# Designing a minibinder for RNA polymerase subunit sigma

The target is RNA polymerase subunit sigma from a Flavobacteriales bacterium.

Target sequence: MNEVNDKELLKMFQEPKTRNEAFNHIINYNQERIYWHIRKIVLCHEDANDITQNTFLLVYKNLNKFNGKSKIYTWIYRIATNESITFLKKQKKHVFEPLENVSSRLKYHLQEDVYFDGNKIEKKLQETLLELPIKQKIAFNMKYFENMKYNEISEILGTSIGALKANYHHAKEKIKKKLELD

Starting binder: DVDIIYLAFALVMGPLDPPGLKNLLKMAEDLKKDLEKEIKKNGSSEIKSDLKLIEIIIKIIKYRLQ

A model of the two together, with the target as the first chain:
Amino acid sequence: MNEVNDKELLKMFQEPKTRNEAFNHIINYNQERIYWHIRKIVLCHEDANDITQNTFLLVYKNLNKFNGKSKIYTWIYRIATNESITFLKKQKKHVFEPLENVSSRLKYHLQEDVYFDGNKIEKKLQETLLELPIKQKIAFNMKYFENMKYNEISEILGTSIGALKANYHHAKEKIKKKLELD
Amino acid sequence: DVDIIYLAFALVMGPLDPPGLKNLLKMAEDLKKDLEKEIKKNGSSEIKSDLKLIEIIIKIIKYRLQ
Repeated sequence: MNEVNDKELLKMFQEPKTRNEAFNHIINYNQERIYWHIRKIVLCHEDANDITQNTFLLVYKNLNKFNGKSKIYTWIYRIATNESITFLKKQKKHVFEPLENVSSRLKYHLQEDVYFDGNKIEKKLQETLLELPIKQKIAFNMKYFENMKYNEISEILGTSIGALKANYHHAKEKIKKKLELD
Repeated sequence: DVDIIYLAFALVMGPLDPPGLKNLLKMAEDLKKDLEKEIKKNGSSEIKSDLKLIEIIIKIIKYRLQ
């Protein structure tokens, strides 16, 4: 575990003499977690590497502006998440392309999984979950696979805790409706 | 209720190997048992539809384990 806390790292970063040492600590401590967070969003190793590098470049450029209201790792997660979402939007080639084009790329990934031949009900479940808004899917990944609490997810995504809980309910109701269970 | 979306998401988003699928099945069956107890206390349409959803998830997991 890193023996240096956030307050000390911020102080070191403000001093030109220790700035690079502080930044190296931030990279070494956070790089692996941030990479895997990004990788769950963009799925491709090379893209995740590029976005990870861009994330830490933005951290270096903007750490002097960080107000200390949250933990450094939470702030880095926010940058990484935003960079990942921006990357996915740029893959559309059009600024105003429907979100369905992004969903079609995700459905193309499902076509590769066709080798396991699910039934129609399984395909409906998969389709419903893939159609959820991207921030909602990211929030579920953070909650279930990264073991984050609602407070941390709220700070990272800029979504209120109430909205995060409502999104859980709405996702469940959408699945039930699509599968005709009510 | 809290864990149904986890089960659905884990099933869809990850290619689980047979040990992973067996663990997911156990979690799903435990949740089903909890929902069956809750129906005895409060048989709302929400709890009934939650039970139907978990039964579908269990069926899919068992199908993949074949």

All structures and binding effects described here are computed predictions, not measurements.

## Step 1

What does Y6M/F9D/V12N do to the starting binder?

Result: It is predicted to bind far worse, with no reliable pose. In the starting design's first helix, Y6 rests on target Y144, F9 on L129, K137, F140 and F145, and V12 on L125, Q126 and L129. Putting charged and polar groups against this largely hydrophobic surface is probably costly.

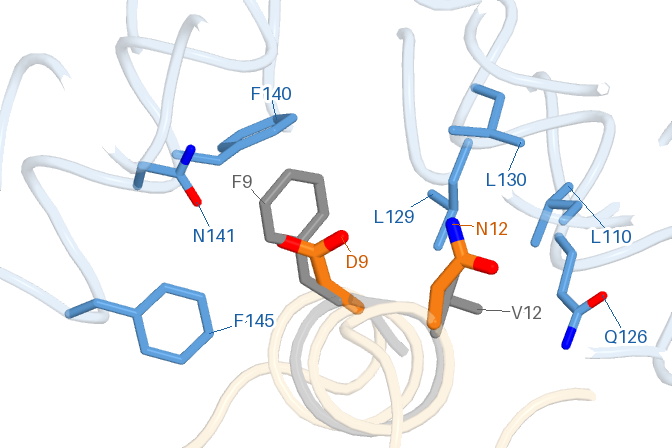
F9D and V12N overlaid on the earlier pose near target Q126, L129, F140 and F145, with old side chains gray, new ones orange and target residues blue. These views use one predicted model apiece and draw its polar contacts as dashes; some don't hold up in repeat predictions, and the text doesn't count them.

## Step 2

How does the starting binder respond to Y6E/F9M/D50W/R64Y?

Result: These substitutions are expected to hurt badly, leaving the placement uncertain. Helix 1 gives up the rings at 6 and 9. Helix 3 loses the charges behind its salt bridges from D50 to target K172 and K176, and from R64 to E122. Any of these losses could matter.

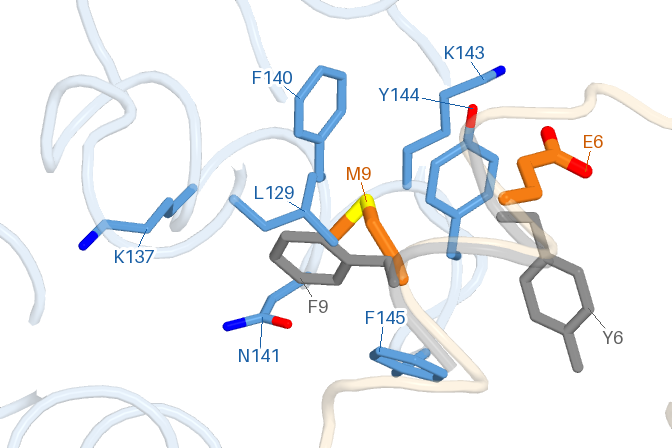
F9M and Y6E overlaid on the earlier pose beside target L129, F140, Y144 and F145.

## Step 3

What follows from D3Y/I4V/L53I/Y63Q?

Result: The variant is predicted to bind much worse, and no dependable complex emerges. Of the original residues, only L53 in helix 3 has substantial contacts, with target I175 and L181. Isoleucine branches closer to the backbone and may fit poorly there, though the other substitutions could contribute.

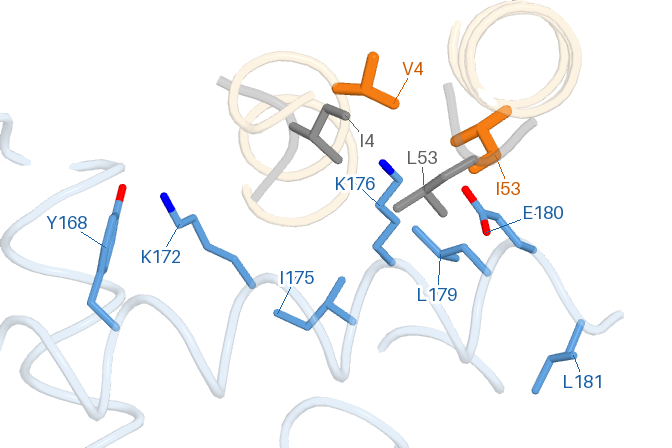
L53I and I4V with target Y168, K172, I175 and L181.

## Step 4

Does Y6F/A10P/L11M/Y63E help or hurt?

Result: It is expected to hurt greatly, and the pose becomes unreliable. Binder A10 sits in helix 1 against target F145. Proline lacks a backbone NH and could distort that helix, a plausible cause alongside the loss of the hydroxyl from Y6.

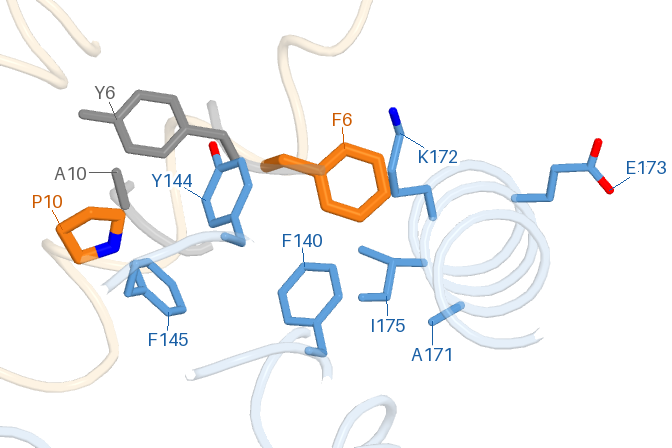
Y6F and A10P near target F140, Y144 and F145.

## Step 5

What is the effect of I4A/F9N/L53I/Y63W?

Result: The binder is predicted to bind far worse, without a convincing placement. Small, polar asparagine is unlikely to replace the F9 ring against target L129, F140 and F145. L53I is present again, so the blame cannot be assigned to either position.

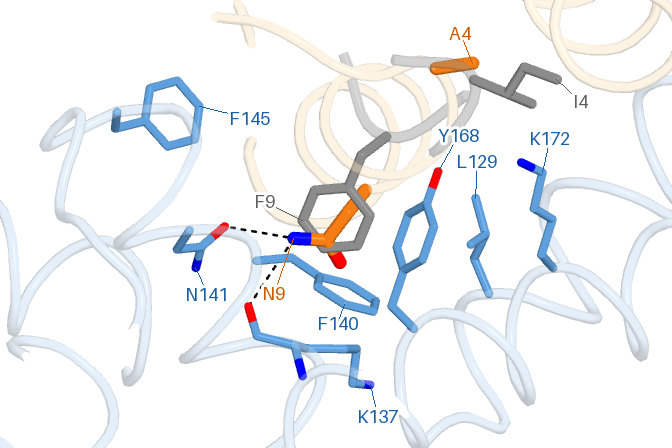
F9N and I4A with target L129, F140, F145 and Y168.

## Step 6

How does A8V/E46D/S49P/D50W fare?

Result: The set is expected to hurt severely, and no trustworthy pose remains. Binder E46 and D50 form salt bridges with target K172, while S49 and D50 engage K176. The substitutions shorten one acid, remove the other and replace a hydrogen-bonding serine with proline, which may also bend helix 3.

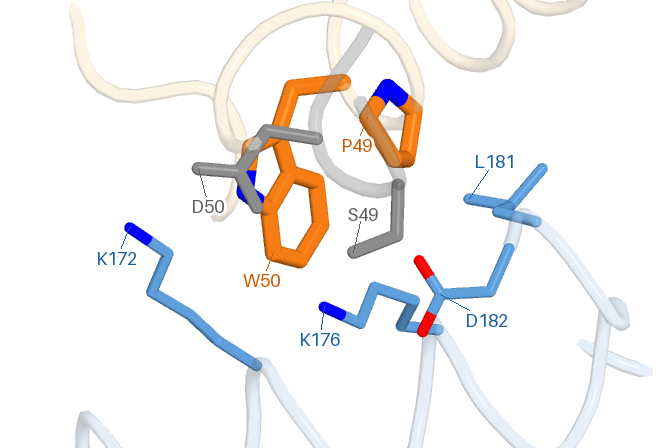
S49P and D50W beside target K172 and K176.

## Step 7

What happens with D1E/F9M/D50Y/K52Y?

Result: This version is predicted to bind much worse, with its position unresolved. As in step 2, the binder loses both the ring at 9 and the acid at 50, which are reasonable suspects. The K52 side chain, which lies against target L181, is replaced too.

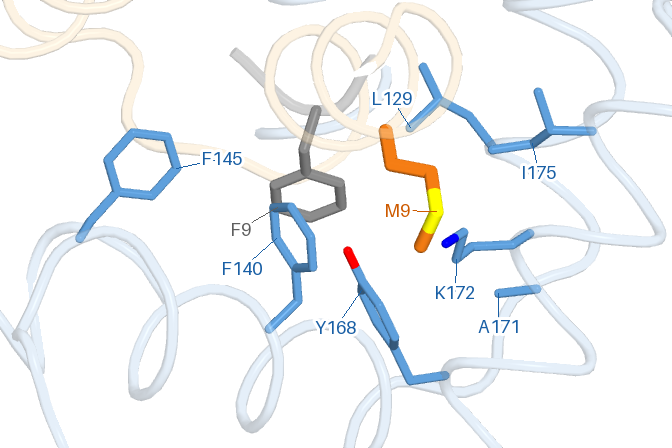
F9M with target L129, F140 and F145.

## Step 8

What does F9W/K40A/Y63H bring?

Result: The variant is predicted to bind better and becomes the working design. Binder W9 keeps the contacts of F9, reaches target Y144 and forms a hydrogen bond with N141. Binder M13 now also meets F145.

Tryptophan offers a broader ring and an NH donor, which suits a hydrophobic patch with a polar neighbor. Positions 40 and 63 make no lasting target contact before or after, so F9W is the likeliest contributor, although it is not tested alone.

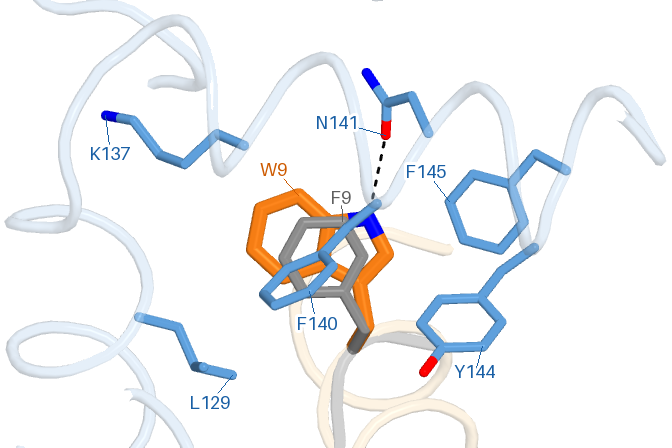
F9W, with the old binder overlaid on the new pose, among target L129, F140, N141, Y144 and F145.

## Step 9

How does Y6W/L53M/K59R compare with the working design?

Result: It is predicted to bind worse. Binder W6 still lies on target Y144, and M53 keeps I175 and L181 while adding K176. However, R59 loses the contact that K59 makes with target F116 in the working design. That loss or the flexibility of methionine may matter, but the contacts do not settle the cause.

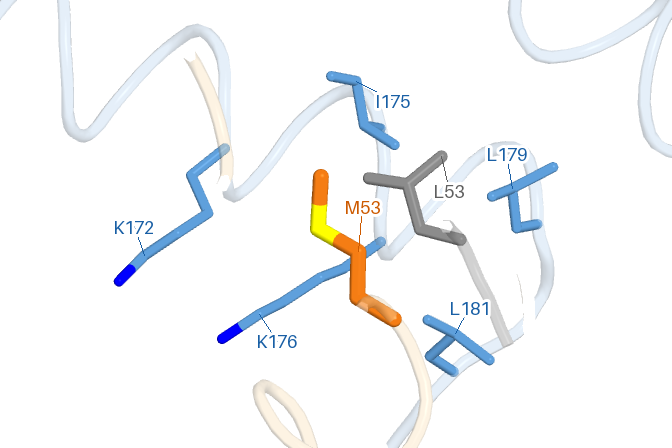
L53M beside target I175, K176 and L181.

## Step 10

What comes of V12D/S49Q/L53T/K62R?

Result: The combination is expected to hurt greatly and gives no credible pose. Binder V12, against target L125 and L129, turns charged, and L53, against I175 and L181, becomes smaller and more polar. Both probably weaken hydrophobic packing, while S49Q may disturb the hydrogen bond to K176.

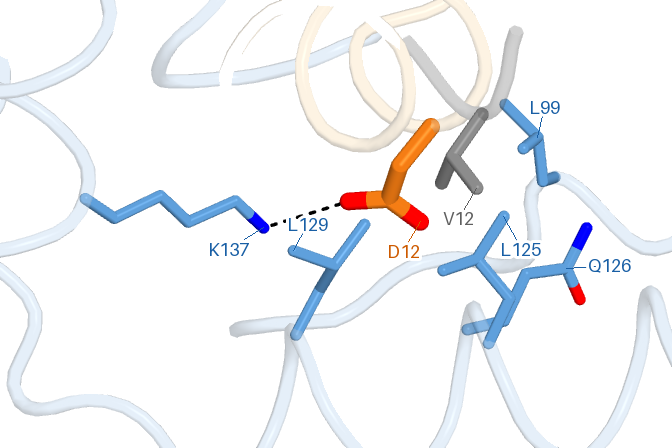
V12D with target L125, Q126 and L129.

## Step 11

Where does A8G/K59L/I60L/R64V lead?

Result: It is predicted to bind far worse, and the complex is poorly defined. Binder A8 rests on target L125, K59 on F116 and I60 on E122, which also pairs with R64. Valine cannot preserve that salt bridge, and glycine may loosen helix 1.

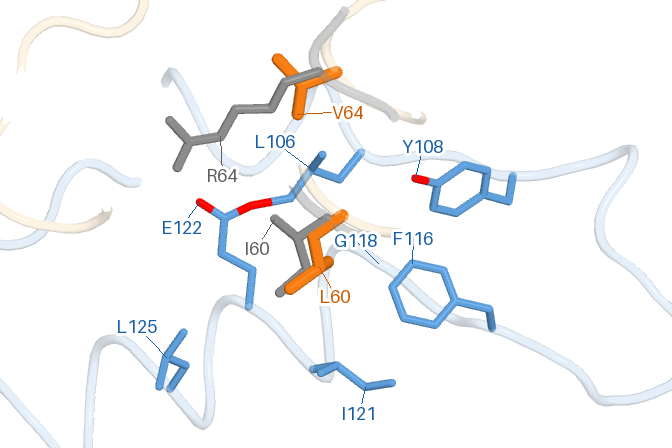
I60L and R64V overlaid on the earlier pose near target F116, I121 and E122.

## Step 12

How does the working design respond to E46W/L53D/K59M/H63Y?

Result: These substitutions are expected to hurt badly, with no dependable placement. Aspartate at 53 would press a charge against target I175 and L181, while tryptophan at 46 cannot keep the salt bridge to K172. Burying that aspartate is one plausible problem.

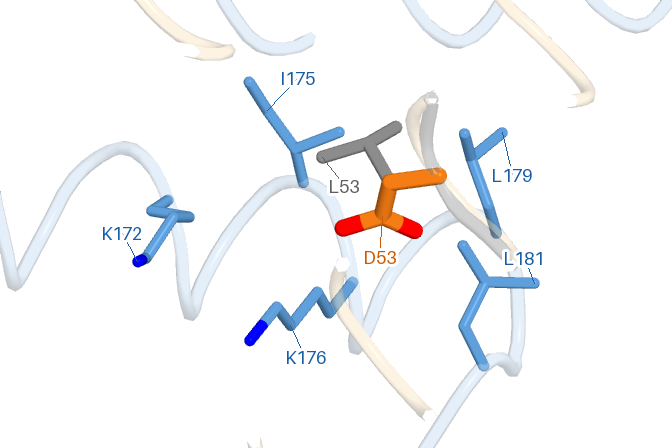
L53D overlaid on the earlier pose beside target I175, L179 and L181.

## Step 13

What does I5M/A10I/P18R/K26R do?

Result: The new variant is predicted to bind better, so it takes over as the working design. Binder M5 keeps the contacts of I5 with target F140, Y144, Y168, A171 and K172, and extends to I175. I10 retains F145 and adds Y144, while binder A8 loses its contact with L125.

Methionine's reach and isoleucine's extra bulk probably fill the hydrophobic surface more completely. The helix 2 substitutions at 18 and 26 make no persistent target contact, though an indirect contribution remains possible.

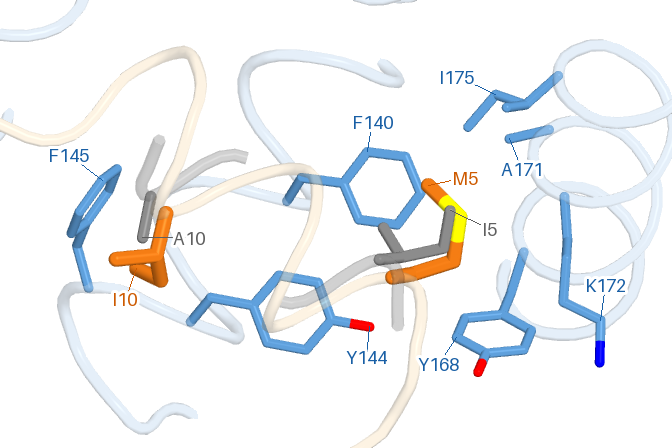
I5M and A10I among target F140, Y144, F145, Y168 and I175.

## Step 14

What is the outcome of S49D/D50E/I60R/H63V?

Result: The binder is predicted to bind much worse, and its pose is in doubt. In the working design, S49 and D50 engage target K176, I60 lies against E122 and H63 now touches F116. Acids near K176 and arginine near E122 look complementary, but matching charge may not compensate for altered length and packing.

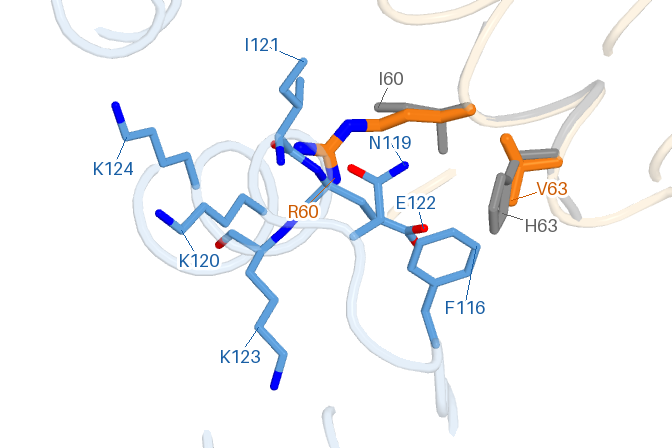
I60R and H63V overlaid on the earlier pose near target F116, I121 and E122.

## Step 15

Does D3E/Y6A/L53K/I60L help or hurt?

Result: It is expected to hurt severely, leaving no reliable complex. Binder D3, in the opening loop, now forms a hydrogen bond with target Y144 and touches Y168, an arrangement that a longer acid may upset. Y6A removes a ring from Y144, and L53K brings a positive charge to a hydrophobic site near target K176.

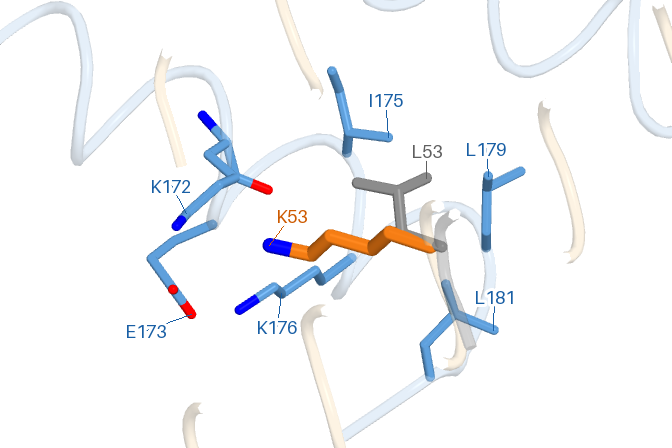
L53K overlaid on the earlier pose with target I175, K176 and L181.

## Step 16

How does D3W/L53F/H63Q/R64L perform?

Result: It is predicted to bind far worse and cannot be placed with confidence. Phenylalanine keeps position 53 hydrophobic but may be too bulky between target I175 and L181. The binder also loses the aspartate that meets Y144, the histidine on F116 and the arginine paired with E122, so no single cause stands out.

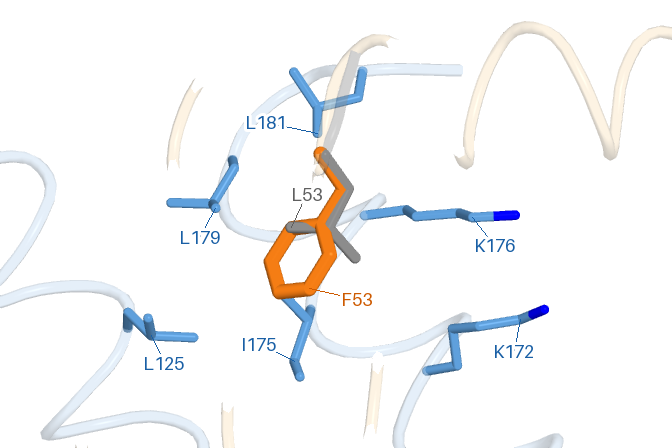
L53F overlaid on the earlier pose beside target I175, L179 and L181.

## What this target wants

The best design comes from step 13 and carries I5M/F9W/A10I/P18R/K26R/K40A/Y63H. It is predicted to bind far better than the starting binder, with a confidently modelled interface.

Final binder: DVDIMYLAWILVMGPLDRPGLKNLLRMAEDLKKDLEKEIAKNGSSEIKSDLKLIEIIIKIIKHRLQ

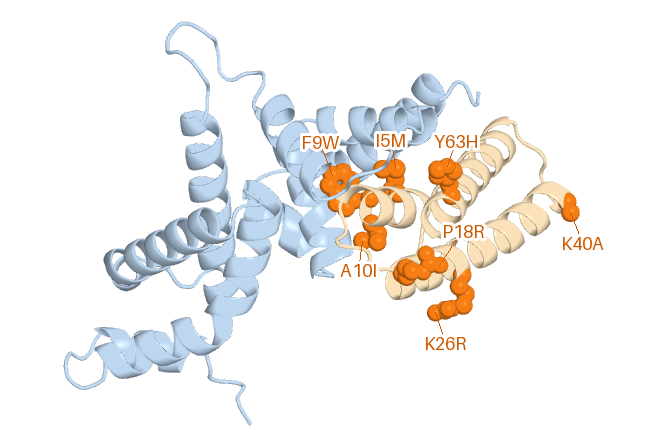
The whole final complex, with the target pale blue, the binder pale orange and side chains that differ from the start shown as orange spheres.

The predictions favor generous hydrophobic coverage from binder helix 1. That means a long, flexible M5 reaching target F140, Y168 and I175, a broad W9 that also forms a hydrogen bond with N141, and I10 against Y144 and F145. Binder Y6, V12 and M13 complete this face, and D3 adds a hydrogen bond to Y144.

On helix 3, they favor keeping leucine at 53 against target I175 and L181, since every variant replacing it is predicted to bind worse. Binder I56, I60 and H63 extend the packing. Polar contacts flank them, with S49 bonding to target K176, D50 pairing with K172 and K176, and R64 pairing with E122.

The predictions argue against proline within these helices, charged or small polar residues at 9, 12 and 53, and losing the charges at 50 and 64. Because every step combines several substitutions, each preference is an inference from the overall pattern.